# Fitting a nanobody to an SKP1-like protein

The target is an SKP1-like protein from Pentapetalae: MSSADASQKIIVLKSSDGETFDVEESVALESQTIKHMIEDNCADTTIPLPNVTSRILAKVIEYCKKHVEAASKVTSDGGMCSSDKVVDDELKAFDTEFVKVDQGTLFDLILAANYLNIKSLLDLTCQTVADMIKGKTPEEIRKTFNIKNDFSPEEEEEVRRENAWAFE

The starting binder is a nanobody: QVQLQESGGGLVQAGGSLRLSCKASGIIFRDSITTWYRQAPGKERELVALIAPSGNTLTVDSVKGRFTISRDNVQNTVYLEMNNLKPEDTAVYYCNAIEFHQYEDYWGQGTQVTVSS

This is the structural model for those sequences.
Amino acid sequence: MSSADASQKIIVLKSSDGETFDVEESVALESQTIKHMIEDNCADTTIPLPNVTSRILAKVIEYCKKHVEAASKVTSDGGMCSSDKVVDDELKAFDTEFVKVDQGTLFDLILAANYLNIKSLLDLTCQTVADMIKGKTPEEIRKTFNIKNDFSPEEEEEVRRENAWAFE
Amino acid sequence: QVQLQESGGGLVQAGGSLRLSCKASGIIFRDSITTWYRQAPGKERELVALIAPSGNTLTVDSVKGRFTISRDNVQNTVYLEMNNLKPEDTAVYYCNAIEFHQYEDYWGQGTQVTVSS
Repeated sequence: MSSADASQKIIVLKSSDGETFDVEESVALESQTIKHMIEDNCADTTIPLPNVTSRILAKVIEYCKKHVEAASKVTSDGGMCSSDKVVDDELKAFDTEFVKVDQGTLFDLILAANYLNIKSLLDLTCQTVADMIKGKTPEEIRKTFNIKNDFSPEEEEEVRRENAWAFE
Repeated sequence: QVQLQESGGGLVQAGGSLRLSCKASGIIFRDSITTWYRQAPGKERELVALIAPSGNTLTVDSVKGRFTISRDNVQNTVYLEMNNLKPEDTAVYYCNAIEFHQYEDYWGQGTQVTVSS
């Protein structure tokens, strides 16, 4: 019995800093940007991603793998004792932990998800930022995200002091 | 050079509608979190609504159901549609964008909205 039809395609992704990642096609297709590159096939299996570092790409691949795996479990387990609720709860727990990162990594994930057009990852990361903004003044938001625009010297000192504890 | 330009403010009677626009140059709103703030006389600037790159929006309770934020990625413009306006909505409305590449925010000059009874 064949385990794959025609071929088990491996897509090679190349990060901005030159590292390569071998991913199954199903994982790569979570990105509409990569999907279009595959469909337009300019000859090679290697797909350059000049706007995504290896560190961030590794995290994006981890996210996509978990979500593809979860979707597969629902399909194969949907007959008898499968519990869509159990798989869904495990995926929600994964997503919750996935975005427990520093604000710089969170911004980088937003940019990567937006560039790669991974709707679910973009929704998750943007909602996380929106939740952090809710109920805050512009000054509090600048402190939360370490935004350095238009601060006076007094405000810069206050931002430094408050940012140390605001991210605990 | 980044510039945000608000337009669409003015004088309107209570119950009326206005649509504010914020057009950007030098940044792309699809890569930004864009927020409308307002400042009434003698009060602090307060958040009204935001839109994230994903299209997710947040609207504060005081204007929920009456104001809608949206974005046009082709025109690189963010809108605030304001319906059923009330005198307490009178304020200067400001567009703000947080740009993720440079970790900076940018502000427009503001547009006055005045709601008469």

The site is largely helical. Its hydrophobic surface includes target Phe107, Ile110, Leu111, Cys126 and Val129, accompanied by charged residues such as Asp123, Lys134 and Arg142. The nanobody meets it with its three binding loops, CDR1 to CDR3, and some framework.

Every structure and binding outcome here is computed, not measured. Residues are numbered sequentially along each chain, without an antibody numbering scheme. Each mutant is built on the running best and compared with it, and only improvements are carried forward.

## 1. Phe100→Trp

Does Phe100→Trp weaken the binder? Yes, predicted binding is far weaker. In CDR3, Phe100 rests against target Phe107, Ile110 and Leu111, whereas the mutant cannot be placed reliably. The larger ring may not fit this hydrophobic patch.

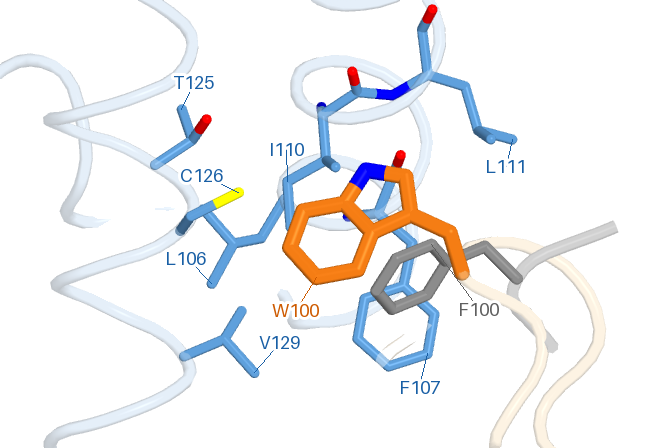
Phe100→Trp overlaid on the earlier pose, with the old side chain gray, the new one orange, and target residues including Phe107, Ile110 and Leu111 blue. In every panel, a dashed line is a polar contact in that particular model; only those that persist from model to model count as bonds in the text.

## 2. Ser54→Asp

Would Ser54→Asp make binding worse or better? Far worse, the prediction says. This CDR2 serine lies against target Leu122, Asp123 and Cys126, and with aspartate no convincing complex emerges. Space is probably tight, and target Asp123 may also repel the added negative charge.

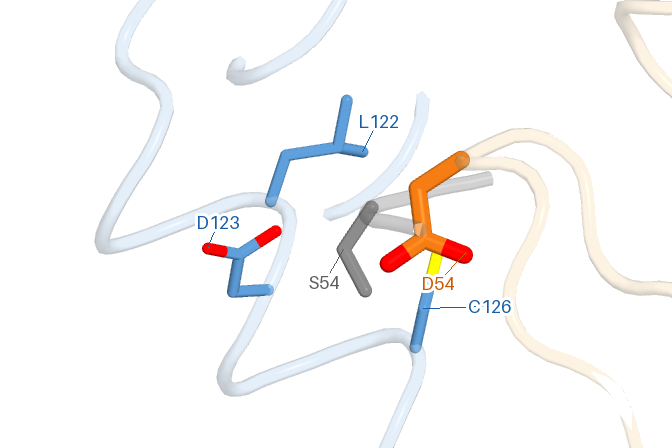
Ser54→Asp beside target Leu122, Asp123 and Cys126.

## 3. Phe100→Ser

How would you judge Phe100→Ser, a better binder or a worse one? A much worse one, as modelled. The ring that meets target Phe107, Ile110 and Leu111 is gone, and the pose becomes uncertain. Since tryptophan also fares badly, both size and hydrophobicity seem to matter.

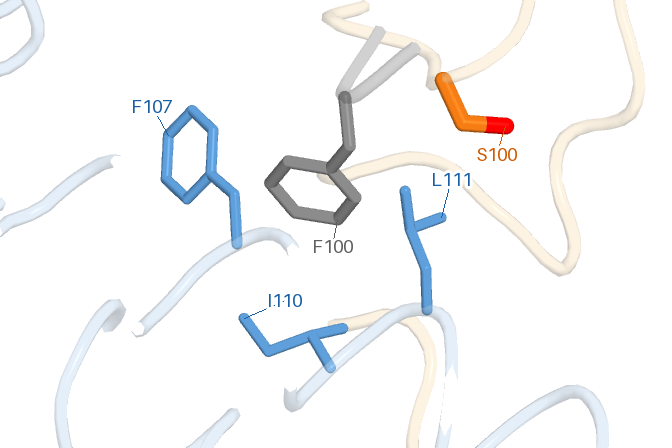
Phe100→Ser overlaid on the earlier pose, with target Phe107, Ile110 and Leu111.

## 4. Tyr106→Phe

What happens when the binder carries Tyr106→Phe? Predicted binding deteriorates. This CDR3 tyrosine has no lasting contact with the target, yet removing its hydroxyl leaves no dependable pose. The contacts do not explain the loss.

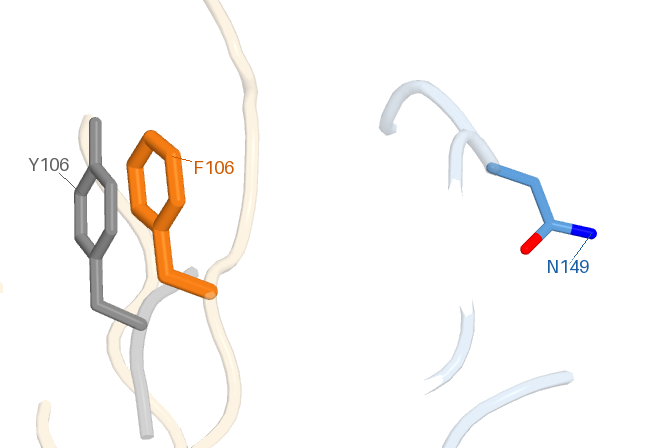
Tyr106→Phe near target Asn149.

## 5. Asn56→Asp

Does Asn56→Asp make a weaker binder? Yes, a far weaker one by prediction. In CDR2, Asn56 only grazes target Asp123 and Gln127, but the mutant finds no clear placement. Since the shape hardly changes, repulsion from target Asp123 is a plausible cause.

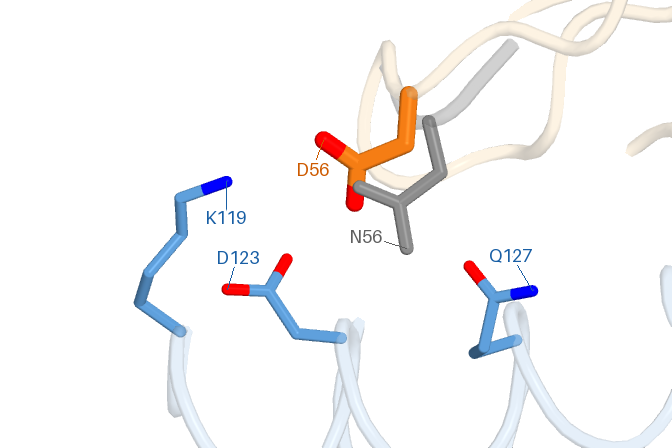
Asn56→Asp overlaid on the earlier pose, with target Lys119, Asp123 and Gln127.

## 6. Asp105→Ile

Suppose we make Asp105→Ile: is binding worse or better? It is computed to be worse. This CDR3 aspartate forms a salt bridge with target Arg142 and touches Ile147. Isoleucine cannot pair with a charge, which may be why the mutant's pose is in doubt.

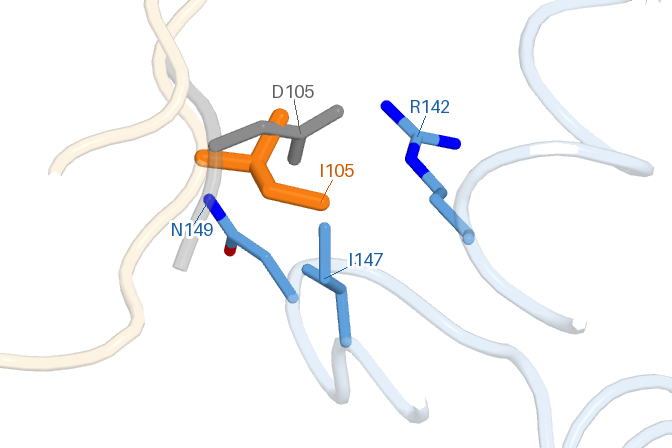
Asp105→Ile overlaid on the earlier pose, with target Arg142, Ile147 and Asn149.

## 7. Pro53→Lys

Would you expect a better or a worse binder from Pro53→Lys? The prediction is a far worse one. Pro53 in CDR2 sits against target Cys126, while the lysine version has no trustworthy pose. The compact, rigid proline may shape the loop to suit this surface.

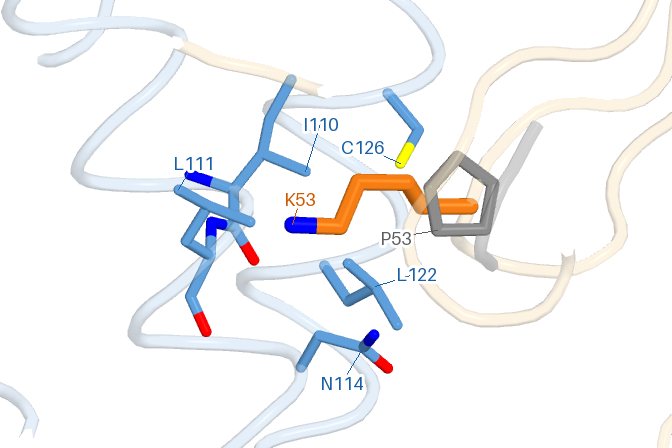
Pro53→Lys overlaid on the earlier pose, with target Ile110, Asn114, Leu122 and Cys126.

## 8. Tyr103→Lys

What does Tyr103→Lys do to binding? Predicted binding improves, and this mutant becomes the running best. In CDR3, lysine keeps the tyrosine's contacts with target Gly104 and Phe107 but loses its hydrogen bond to the Gly104 backbone. The pose shifts, bringing binder Asp31 against target Leu111 and binder Pro53 against target Ile110. The benefit may come from this resettling.

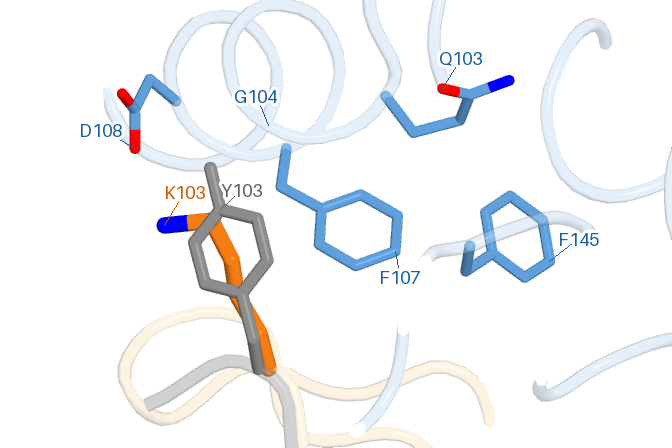
Tyr103→Lys beside target Gly104, Phe107 and Asp108.

## 9. Ser54→Lys

Is the binder weaker with Ser54→Lys? Yes, far weaker as modelled. The serine now nestles against target Leu122 and Cys126, and lysine leaves the complex without a credible arrangement. With both charges faring badly here, lack of room is the simplest inference.

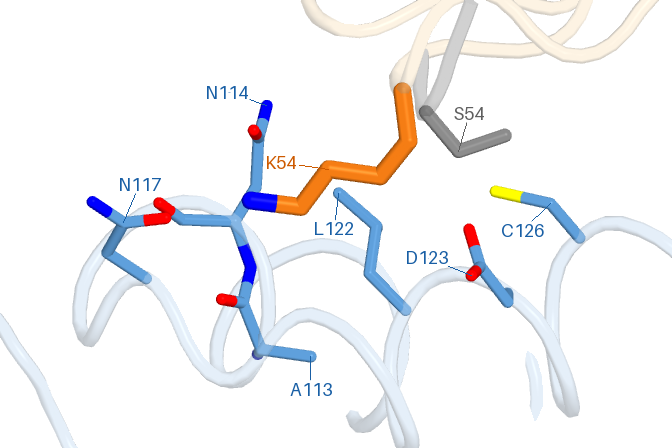
Ser54→Lys overlaid on the earlier pose, with target Leu122, Asp123 and Cys126.

## 10. Glu104→Gly

Would Glu104→Gly hurt binding or help it? It is predicted to hurt badly. This CDR3 glutamate leans on target Lys148, and with glycine no reliable pose is found. Losing that contact, loosening the loop, or both could be responsible.

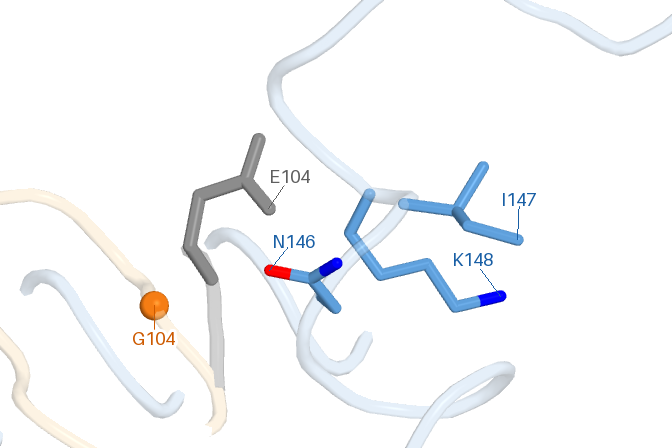
Glu104→Gly near target Asn146, Ile147 and Lys148.

## 11. Ile98→Leu

What is your verdict on Ile98→Leu, better or worse? A better binder by prediction, so Leu98 joins Lys103 in the running best. Before and after, this CDR3 position touches target Phe107, Phe145 and Ile147, while binder Pro53 loses its contact with target Ile110. Leucine's branching may fit more comfortably, though the contacts alone do not explain the gain.

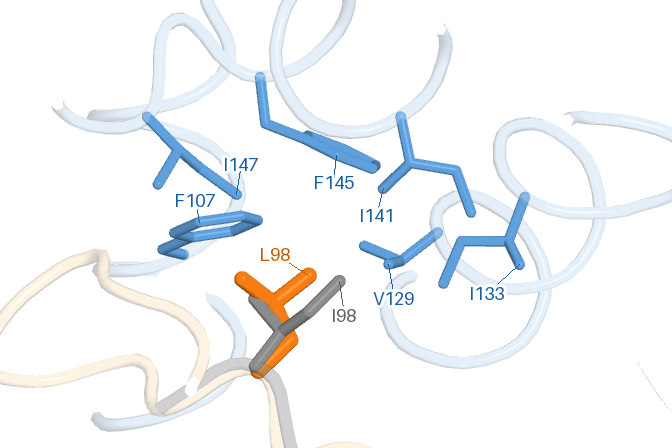
Ile98→Leu among target Phe107, Phe145 and Ile147.

## 12. Pro53→Val

What becomes of binding with Pro53→Val? It deteriorates sharply in the prediction. Valine trades the proline's contact with target Cys126 for Ile110, Asn114 and Leu122, and binder Asn56 gains a hydrogen bond to target Asp123. However, binder Ile33 parts from target Ile133, and binder Glu104 from target Lys148. As with lysine, the loop may miss the shape that proline gives it.

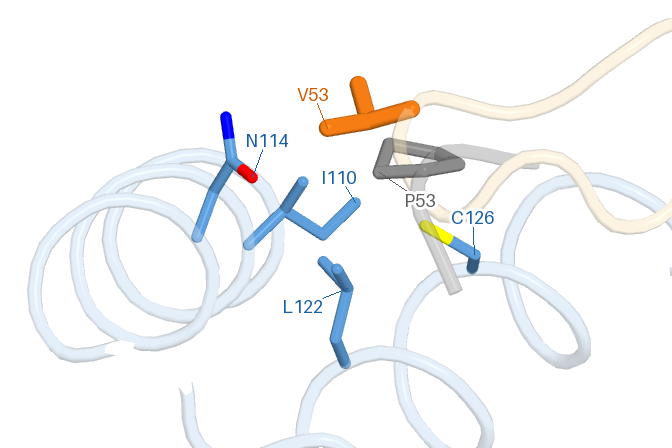
Pro53→Val beside target Ile110, Asn114, Leu122 and Cys126.

## 13. Gln102→Arg

Does Gln102→Arg weaken the binder? No, predicted binding is about the same, and the running best stands. Neither side chain at this CDR3 position engages the target steadily, which probably explains the tolerance. Binder Glu104 also loses touch with target Lys148, suggesting that the earlier glycine mutation costs more than that contact alone.

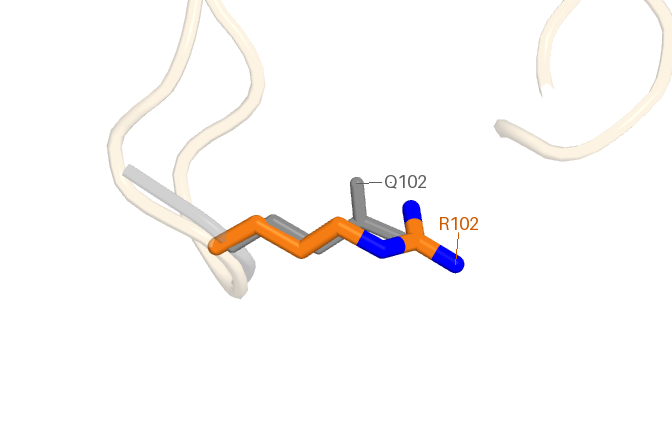
Gln102→Arg with the old binder overlaid on the new pose and no target residue close enough to draw.

## 14. Asp105→Thr

If we make Asp105→Thr, is binding worse or better? Worse, as computed. Aspartate pairs with target Arg142 and touches Ile147, whereas threonine merely brushes Arg142. A new contact between binder framework Arg45 and target Pro138 does not make up the difference. Both uncharged replacements point to the value of the salt bridge.

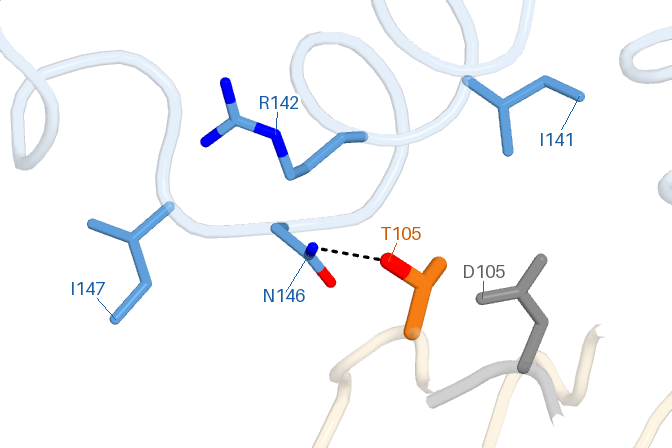
Asp105→Thr near target Arg142 and Ile147.

## 15. Leu58→Asp

Can you tell whether Leu58→Asp gives a better or a worse binder? A better one is predicted, and it becomes the running best. In CDR2, aspartate keeps the leucine's contact with target Lys134 and adds a salt bridge to it. Binder Asn56 gains a hydrogen bond to target Asp123, while binder Leu50 slips off target Ile133. The new charge pair is the likeliest source of the gain.

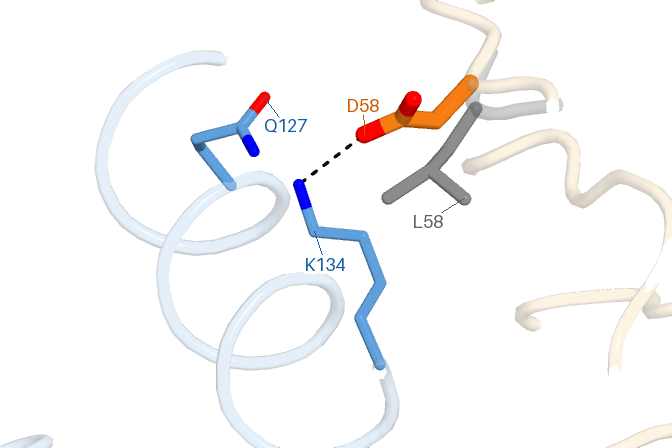
Leu58→Asp beside target Gln127 and Lys134.

## What does this target want?

The best design overall carries Leu58→Asp + Ile98→Leu + Tyr103→Lys: QVQLQESGGGLVQAGGSLRLSCKASGIIFRDSITTWYRQAPGKERELVALIAPSGNTDTVDSVKGRFTISRDNVQNTVYLEMNNLKPEDTAVYYCNALEFHQKEDYWGQGTQVTVSS

It is predicted to bind far better than the starting nanobody, and its interface is modelled with confidence.

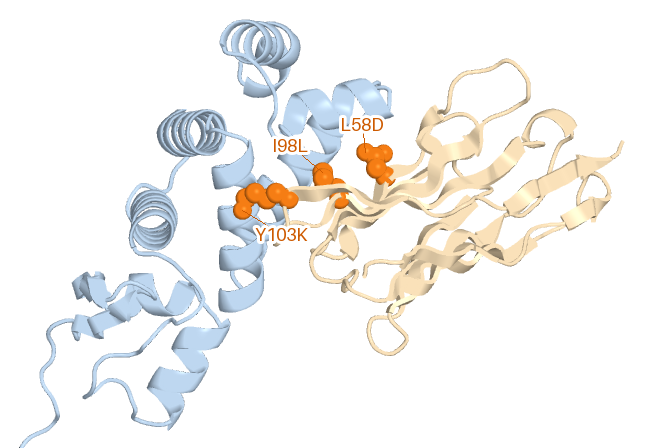
The whole final complex, with the target pale blue, the binder pale orange, and binder Asp58, Leu98 and Lys103 as orange spheres.

The predictions favor closely fitted hydrophobic side chains in CDR3. Binder Phe100 covers target Phe107, Ile110, Leu111 and Val129, and binder Leu98 meets target Phe107, Phe145 and Ile147. In CDR2 they favor compact residues, with Pro53 against target Cys126 and Ser54 against target Leu122. CDR1 and the framework also touch the target, but their preferences are untested.

Around this core, the predictions favor complementary charges. Binder Asp58 pairs with target Lys134, binder Asp105 with target Arg142 and, in the final model, binder Lys103 with target Asp108. Binder Glu104 lies by target Lys148, while the binder's neutral Asn56 hydrogen-bonds to target Asp123.

On the binder, the predictions argue against a much larger or smaller residue at 100, replacing Pro53, a larger charged residue at 54, an acid at 56, glycine at 104, losing the charge at 105, and removing the hydroxyl of Tyr106.